Side-chain swaps in an antibody against a helix-turn-helix protein

The target is a helix-turn-helix domain-containing protein from Streptomycetaceae.

Target sequence: MDIPEVAQAAALAEVAKLGHDRGELLRQADELLTRIKPAAVKAVQAGAGRNRVRELAGVSTTLWYEWLDEAGIQVRPRAAKKTATKKATTSRKRETS

Starting antibody Fv, numbered sequentially along each chain: VH: EVQLQQSGAELVKPGASVKLSCTASGFTITDVSMHWVKQRPEQGLEWIGRINPGSGRTKYDPKFQGKATITADTSSNSAYLQLSSLTSEDTAVYYCSRSIGIVPFDYWGQGTLVTVSA VL: DIQMTQSPSSLSASLGGKVTITCKASQYIVFNIAWYQHKPGKGPRLLIHEDLTLAPGIPSRFSGSGSGRDYSFSISNLEPEDIATYYCLQLASGHTFGGGTKLEIK

A model of the two together, with the target as the first chain:
């Protein structure tokens, strides 16, 4: 039967299924993110490079600084970082602010 | 031993401002984040905001934007909470606390009572 | 904003008994929860933090459990010093305390 009400019901069912599937994947990603946060903070506390940890965590710079600030981890001032970054970013564990 | 010593009770008039202090001993505040928490009489705890003294960055709960200002002075190893435009709703006990790494609020100050009265 | 619903608001129990307090988050917080003990005239005391971990110096008669949005906190072998108000705190997004549970021992 090809009446508008049947076509509408079928379309709504597809939207609901796809929306639910997407929601589940987003929930799983959020769960991983909440576990990544403490692991990333522990890695920095153990001396891992800050930029490398952020890259491995796959998080934005904004979220990264919020994690560091909440943990009380110091990040070098922008002026000092700019001076140091040109020559030593590839191996500087202590300057990964 | 880790301690957070807060300034004494305040009795202030509506419309005024007040600045509370929290002095740390047993650790350096640039190694932690410093937080402030509000407790109204017969009510629970509300997070106000934090500062990372090592970076100077602050963050506030939206409810306290424009009301609270958090600062730190590394030379005195102290954090501060300033409350502006005081009203009766600001009458509360205010706590400072620290977070370090993944450990939230592991030590707290004794609390400071602020009473706003005409 | 993540809401935290803590229950019960108060309870009474006998010395040596066991109590359980619950917190339900409005969103998944996945072990980003902490539990505090608060006595009048003092600042709160951290009991349990991330991944249901006991804080240093906290006896094992304090415990946490739960997952996702639903978390529980238990005290076994109740002692007179356990008279206090207890709070949960979520840290997954922002900072939200539960409403508190006042524990009395009779």
């Amino acid at each position: 039967m090809d009446i508008p009400e049947v076509a509408q019901a079928a379309a709504l069912a597809e939207v609901a299924k796809l929306g639910h599937d997407r929601g589940e994947l987003l929930r799983q990603a959020d769960e991983l993110l909440t576990r990544i946060k403490p692991a990333a903070v522990k890695a920095v506390q153990a001396g891992a490079g800050r930029n490398r940890v952020r890259e491995l965590a796959g998080v934005s710079t904004t979220l990264w600084y919020e994690w560091l600030d909440e943990a009380g981890i110091q990040v070098r001032p922008r002026a000092a970082k700019k001076t140091a970054t040109k020559k030593a970013t590839t191996s500087r564990k202590r300057e990964t602010s | 031993e880790v301690q957070l010593q807060q300034s004494g009770a305040e009795l202030v008039k509506p419309g005024a401002s007040v600045k509370l202090s929290c002095t740390a001993s047993g650790f350096t505040i640039t190694d932690v984040s410093m937080h402030w928490v509000k407790q109204r009489p017969e009510q629970g705890l509300e997070w106000i905001g934090r500062i990372n003294p090592g970076s100077g960055r602050t963050k506030y709960d939206p409810k306290f934007q424009g009301k609270a200002t958090i600062t730190a002075d590394t030379s005195s190893n102290s954090a501060y909470l300033q409350l502006s435009s005081l009203t009766s709703e600001d009458t509360a006990v205010y706590y400072c606390s620290r977070s370090i790494g993944i450990v939230p609020f592991d030590y707290w100050g004794q609390g400071t009572l602020v009473t706003v009265s005409a | 904003d993540i809401q935290m619903t803590q229950s019960p608001s108060s309870l009474s129990a006998s010395l040596g008994g066991k109590v359980t307090i619950t917190c339900k988050a409005s969103q998944y917080i996945v072990f980003n929860i902490a539990w505090y003990q608060h006595k009048p005239g003092k600042g709160p005391r951290l009991l349990i933090h991330e991944d249901l971990t006991l804080a240093p110096g906290i006896p094992s008669r304090f415990s946490g459990s739960g997952s996702g949005r639903d978390y529980s906190f238990s005290i076994s072998n109740l002692e007179p010093e356990d008279i206090a108000t207890y709070y949960c705190l979520q840290l997954a997004s922002g900072h939200t305390f539960g409403g508190g549970t006042k524990l009395e021992i009779k």

All structures and binding changes described here are computed predictions, not measurements.

After heavy-chain Asn52Tyr + Arg57Tyr, the antibody is predicted to bind far more loosely than the starting design, which remains the reference. Asn52 hydrogen-bonds to target Asp69 and the backbone of Ile73, while Arg57 forms a salt bridge with Asp69. The variant cannot be placed reliably, but two bulky, neutral rings probably serve this carboxylate poorly.

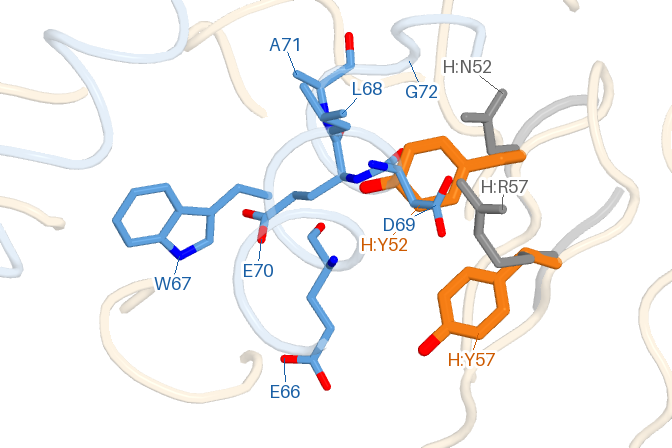
Heavy-chain Asn52Tyr + Arg57Tyr overlaid on the reference pose near target Asp69 and Glu70, with old side chains gray, new ones orange and target residues blue. These views use one predicted model apiece and draw its polar contacts as dashes; the description keeps to bonds found in a majority of the models.

Compared with the reference, the antibody carrying heavy-chain Ser33Asp + Arg57Asn shows a large predicted loss of affinity. Ser33 hydrogen-bonds to the backbone of target Glu70. The new binding geometry is uncertain, though adding a negative charge beside an acidic patch and removing the Arg57 salt bridge could both hurt.

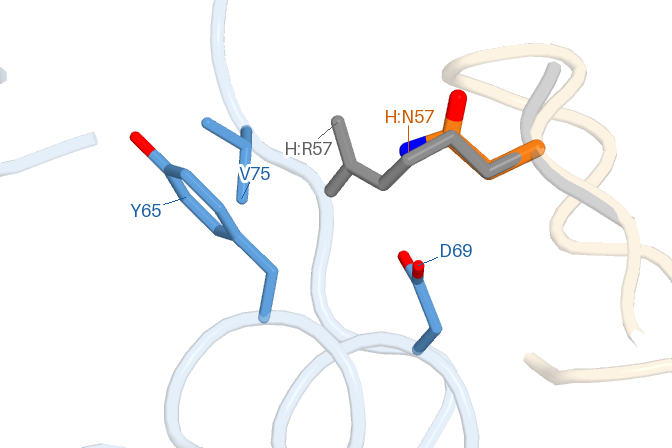
Heavy-chain Arg57Asn overlaid on the reference pose, with target Tyr65, Asp69 and Val75.

Heavy-chain Ser99Val + light-chain Glu50Tyr improves predicted binding, and this variant becomes the reference. Position 99 only grazes the target around Glu70 and Ala71 with either residue. Tyr50 rests against target Pro38 as the glutamate did, and an aromatic face plausibly suits that nonpolar ring better than a carboxylate. Either swap could supply the gain.

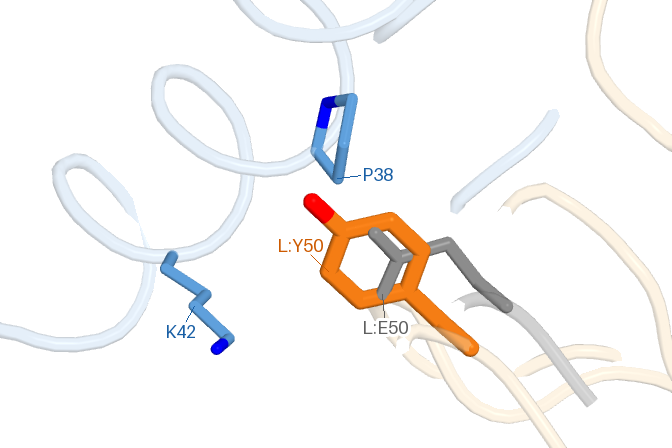
Light-chain Glu50Tyr beside target Pro38 and Lys42.

After heavy-chain Thr30Gln + Asn52Tyr, the antibody is expected to bind far more loosely. Thr30 lies at the fringe, near target Gly72 and Gln74, whereas Asn52 bonds directly to target Asp69. No dependable structure emerges, but two large losses now share Asn52Tyr, making it the likelier cause.

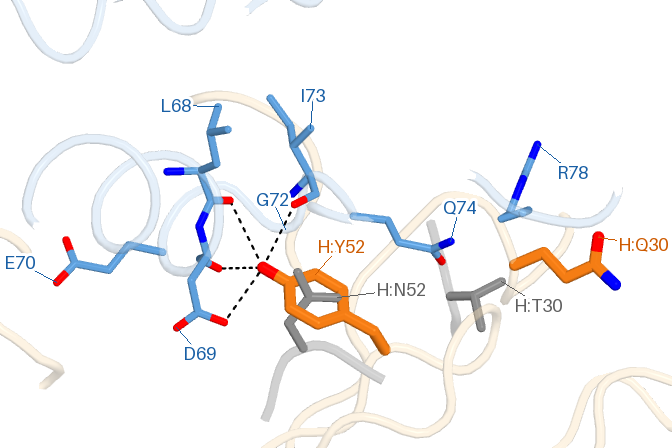
Heavy-chain Thr30Gln + Asn52Tyr near target Asp69, Gly72 and Gln74.

Against the reference, the variant with heavy-chain Arg50Lys + Val99Leu shows a loss of computed affinity. Arg50 lies against both target Asp69 and Glu70, while lysine reaches only Glu70, which Leu99 now also contacts. Heavy-chain Lys59 loses its salt bridge to target Glu66, and light-chain His95 its hydrogen bond to Glu70. The pair seems to unsettle the polar network despite being chemically conservative.

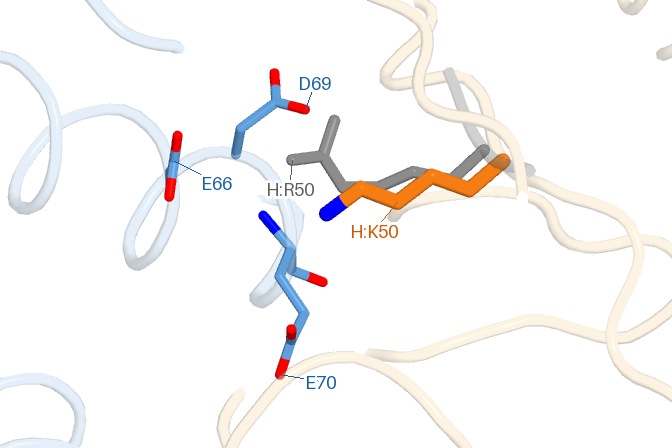
Heavy-chain Arg50Lys with target Glu66, Asp69 and Glu70.

Light-chain Asn32Ser + Leu91Tyr has essentially no effect on predicted binding, so the reference stays. Ser32 gives up the asparagine's hydrogen bond to the backbone of target Thr34. Tyr91 only brushes target Lys37 and Glu70, without the bond that the Leu91 backbone made to Lys37. The contacts do not explain why these losses cost so little.

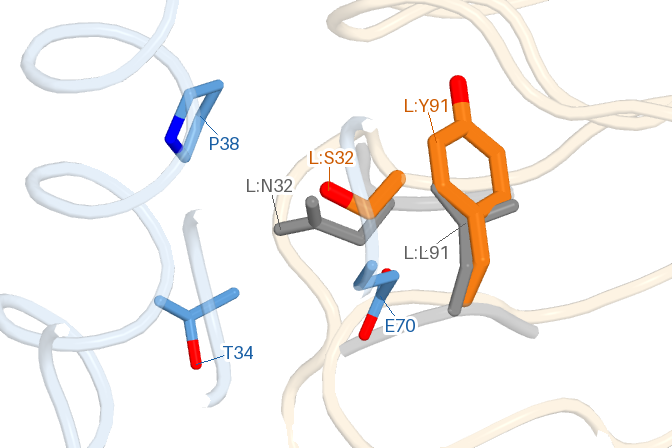
Light-chain Asn32Ser + Leu91Tyr near target Thr34, Pro38 and Glu70.

After heavy-chain Arg57Phe + light-chain His95Arg, the modelled antibody binds more loosely. Phe57 touches target Asp69, Val75 and Arg76 but cannot form a salt bridge, although heavy-chain Arg50 picks one up with Asp69. Arg95 pairs with target Glu70, yet also brings its positive charge close to target Lys37. That repulsion and the loss of Arg57 may outweigh the new pairings.

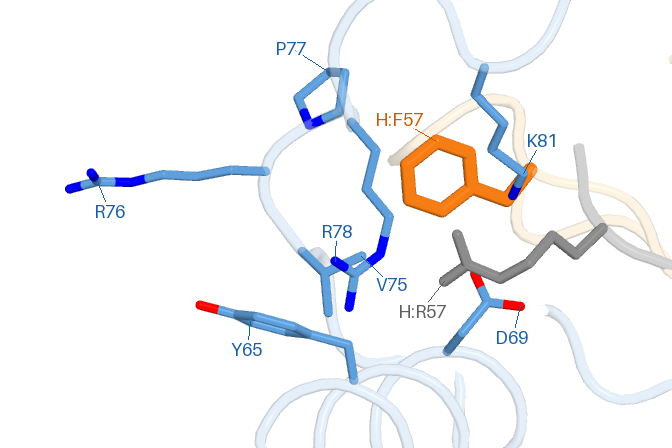
Heavy-chain Arg57Phe among target Tyr65, Asp69, Val75 and Arg76.

Relative to the reference, the antibody with heavy-chain Ser33His + Gly101Phe shows a steep drop in predicted affinity. Both original residues are small and hydrogen-bond to the target's backbone, Ser33 at Glu70 and Gly101 at Ala71. A ring at position 33 may obstruct this close approach, but without a trustworthy structure the cause stays open.

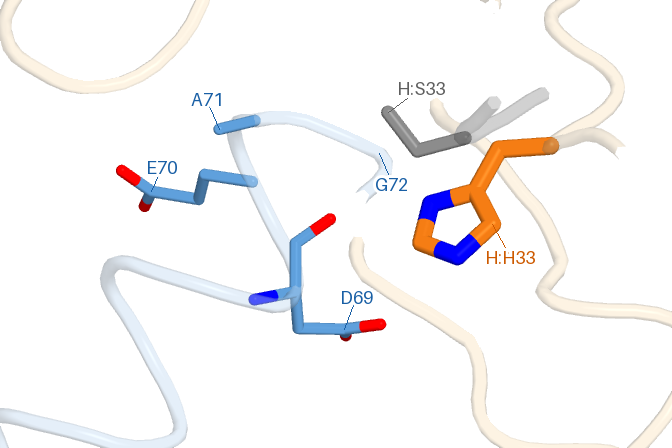
Heavy-chain Ser33His beside target Asp69 through Gly72.

Heavy-chain Val32His + Gly101Met weakens predicted binding. Val32 makes only glancing contact with target Gly72, and the bond from Gly101 to target Ala71 uses backbone atoms that methionine also has. The variant's placement is uncertain, so the contacts offer no clear explanation.

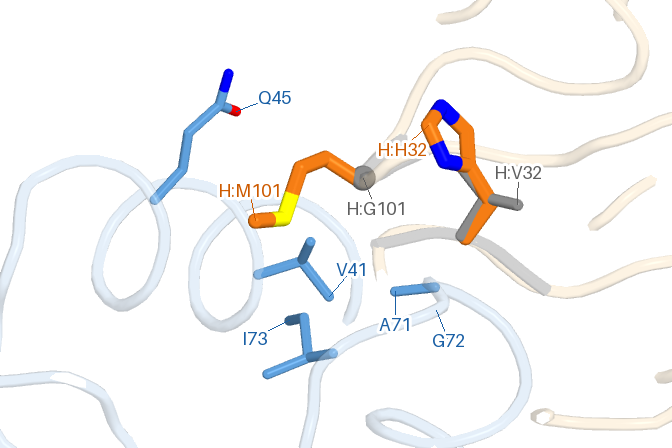
Heavy-chain Val32His + Gly101Met near target Val41, Ala71 and Gly72.

After heavy-chain Val32Arg + light-chain Tyr28Asp, the antibody is expected to bind about as before, and neither swap is kept. Arg32 stays at the edge of target Gly72. Asp28 loses the tyrosine's contact with target Arg27, while heavy-chain Arg50 gains a hydrogen bond to the backbone of target Glu66. Both swapped sites appear peripheral here, or the changes offset each other.

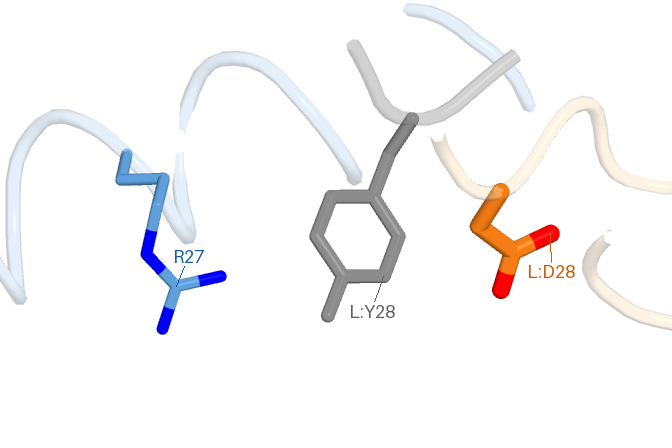
Light-chain Tyr28Asp with target Arg27.

Compared with the reference, the variant carrying heavy-chain Gly101Trp + light-chain Tyr50His shows no real change in computed affinity and is not carried forward. Trp101 keeps the backbone bond to target Ala71 and spreads over Val41, Val44, Gln45 and Ile73, so a large residue can fit here. His50 still meets target Pro38. Hydrogen bonds from heavy-chain Asn52 to target Asp69 and light-chain His95 to target Glu70 disappear, perhaps cancelling the extra packing.

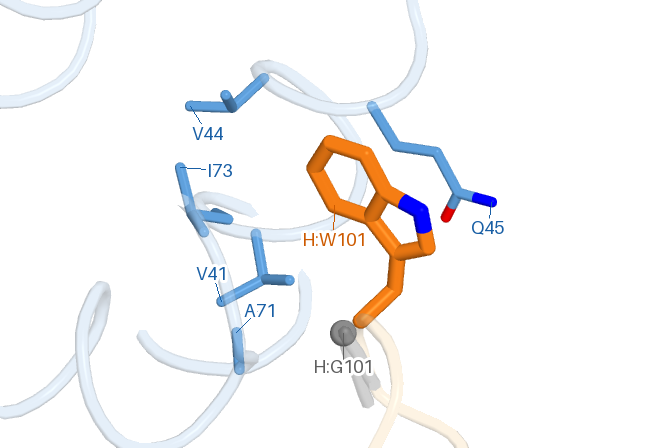
Heavy-chain Gly101Trp with target Val41, Val44, Gln45, Ala71 and Ile73.

Heavy-chain Ser33Tyr + Ile100Val greatly weakens predicted binding. Ile100 only skims target Gln45 and Ala71, so trimming it seems the milder change. The complex cannot be modelled with confidence, but suspicion again falls on replacing Ser33, whose short hydroxyl side chain suits the nearby backbone of target Glu70.

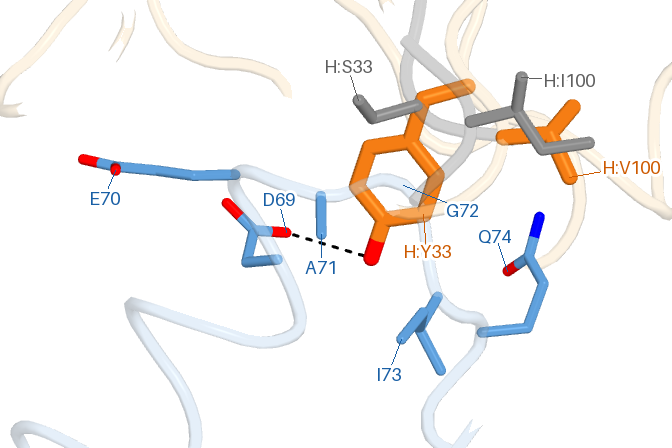
Heavy-chain Ser33Tyr + Ile100Val beside target Asp69 through Gln74.

After light-chain Ile29Leu + Val30His, the antibody is predicted to bind more tightly and becomes the reference. Position 29 stays marginal to target Thr34. Val30 touched target Glu31 and Arg35, whereas His30 touches only Arg35, and light-chain Tyr28 now settles against Thr34 and Arg35. The gain may come from how the whole loop sits on this helix.

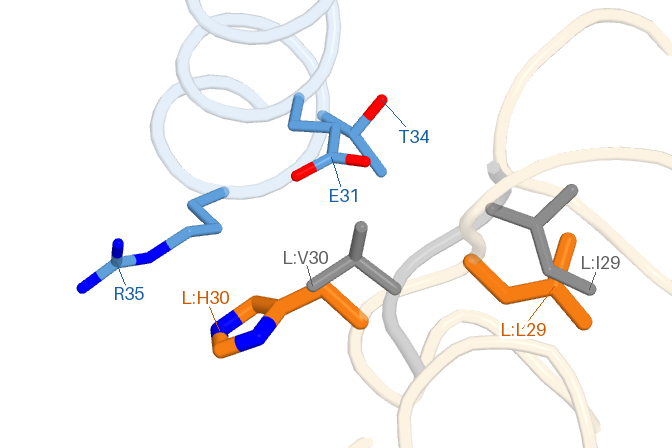
Light-chain Ile29Leu + Val30His with target Glu31, Thr34 and Arg35.

Against this reference, the antibody with heavy-chain Ile102Phe + light-chain Leu91Trp shows lower predicted affinity. Ile102 lies on target Pro38 and Lys42, but Phe102 meets only Val41. Trp91 preserves the backbone bond to target Lys37, while light-chain Tyr28 loses contact with target Thr34. The branched isoleucine may fit this helix better than a flat ring, though the tryptophan could also contribute.

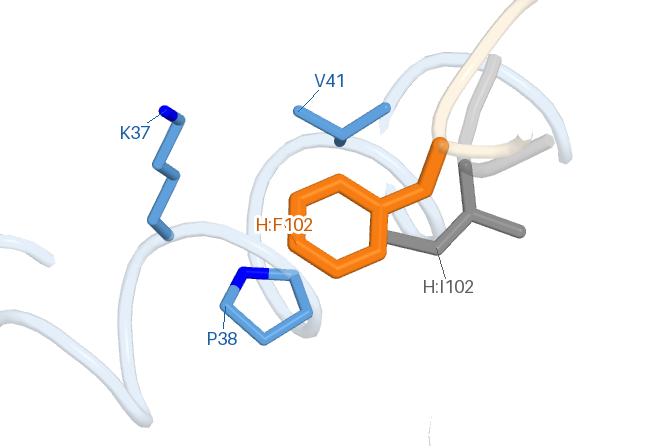
Heavy-chain Ile102Phe near target Lys37, Pro38 and Val41, with the reference overlaid on the new pose.

Light-chain Leu29Ile + Phe31Pro improves predicted binding and gives a new reference. Position 29 returns to isoleucine, still scarcely reaching target Thr34. Phe31 had no stable contact, whereas Pro31 nestles against target Arg35 and Pro38. Thr34 also gains a hydrogen bond with the backbone of light-chain His30 and packing from light-chain Ala92. Proline restricts the backbone and may hold the loop in a shape that matches the helix.

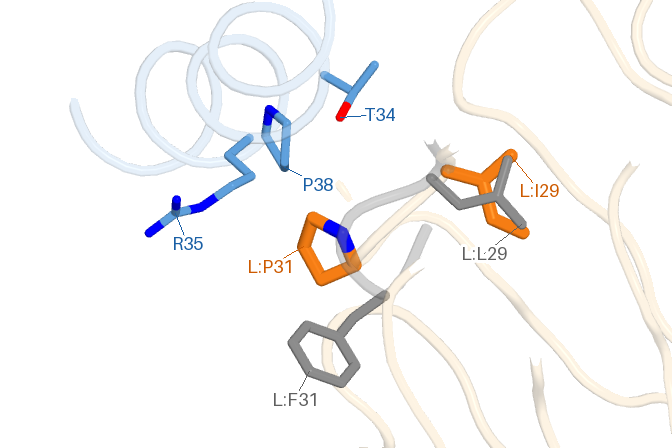
Light-chain Leu29Ile + Phe31Pro with target Thr34, Arg35 and Pro38.

After heavy-chain Ser33Lys + light-chain Tyr50Gln, the antibody is expected to bind far more loosely. The swaps remove the hydroxyl that bonds to target Glu70 and the ring that covers target Pro38, and the resulting geometry is unresolved. Lysine might seem suited to an acidic patch, but size probably matters more than charge at position 33.

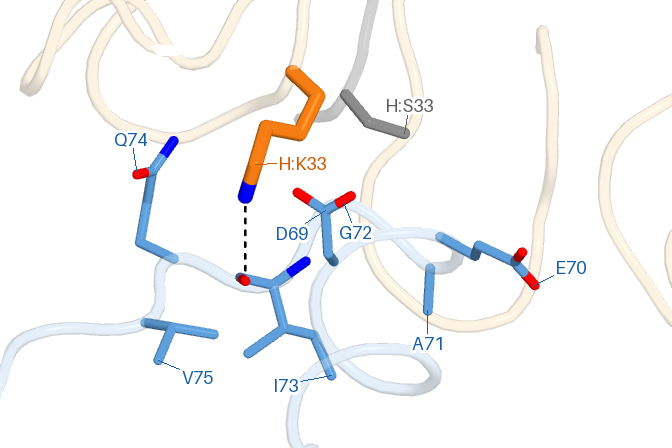
Heavy-chain Ser33Lys beside target Asp69 through Val75.

Compared with the reference, the variant carrying heavy-chain Asp31Trp + light-chain Pro31Asp shows a loss of modelled affinity. The tryptophan merely grazes target Gly72 and drops the aspartate's faint contact with target Arg78. Light-chain Asp31 loses the proline's packing on target Arg35 and Pro38, while its neighbours lose contacts too: the His30 bond to target Thr34 and the Asn32 packing on Pro38. This fits the idea that proline organizes the loop.

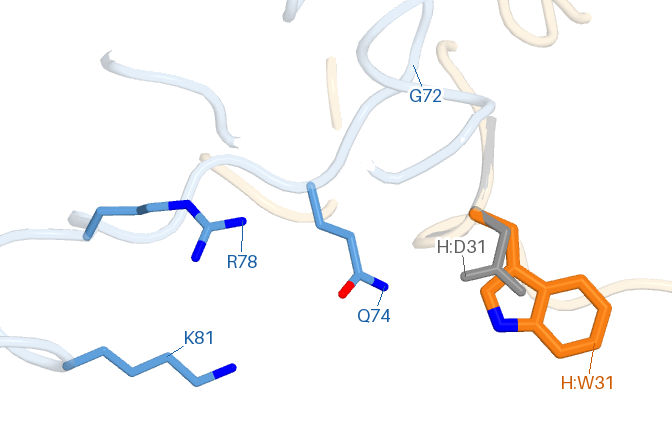
Heavy-chain Asp31Trp near target Gly72, Gln74, Arg78 and Lys81.

The best design overall carries heavy-chain Ser99Val and light-chain Val30His + Phe31Pro + Glu50Tyr. It is predicted to bind far better than the start, with moderate confidence in the modelled interface.

Its sequence: VH: EVQLQQSGAELVKPGASVKLSCTASGFTITDVSMHWVKQRPEQGLEWIGRINPGSGRTKYDPKFQGKATITADTSSNSAYLQLSSLTSEDTAVYYCSRVIGIVPFDYWGQGTLVTVSA VL: DIQMTQSPSSLSASLGGKVTITCKASQYIHPNIAWYQHKPGKGPRLLIHYDLTLAPGIPSRFSGSGSGRDYSFSISNLEPEDIATYYCLQLASGHTFGGGTKLEIK

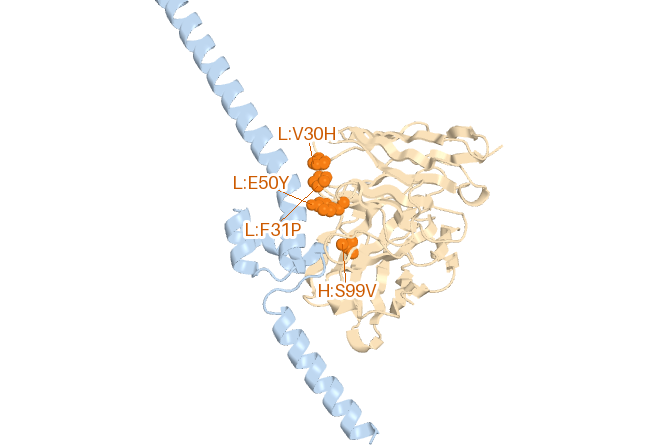
The whole final complex, with the target pale blue, the antibody pale orange and side chains that differ from the start as orange spheres.

The predictions favor a binder that meets the target's acidic Glu66, Asp69 and Glu70 with positive charges and compact hydrogen-bonding groups: heavy-chain Arg50, Arg57 and Lys59, along with Ser33, Asn52 and Ser55. Heavy-chain position 101 adds a backbone bond to target Ala71, which either glycine or tryptophan can make. Along the target helix bearing Thr34, Arg35, Pro38 and Val41, they favor close packing from branched heavy-chain Ile102 and the rings of light-chain His30, Pro31 and Tyr50.

They disfavor larger or charged residues at heavy-chain 33, tyrosine at heavy-chain 52, and losing the charge at heavy-chain 57. Acidic side chains facing target Pro38, and added positive charge beside target Lys37, also look best avoided. Because the swaps come in pairs, each of these single-position preferences remains an inference.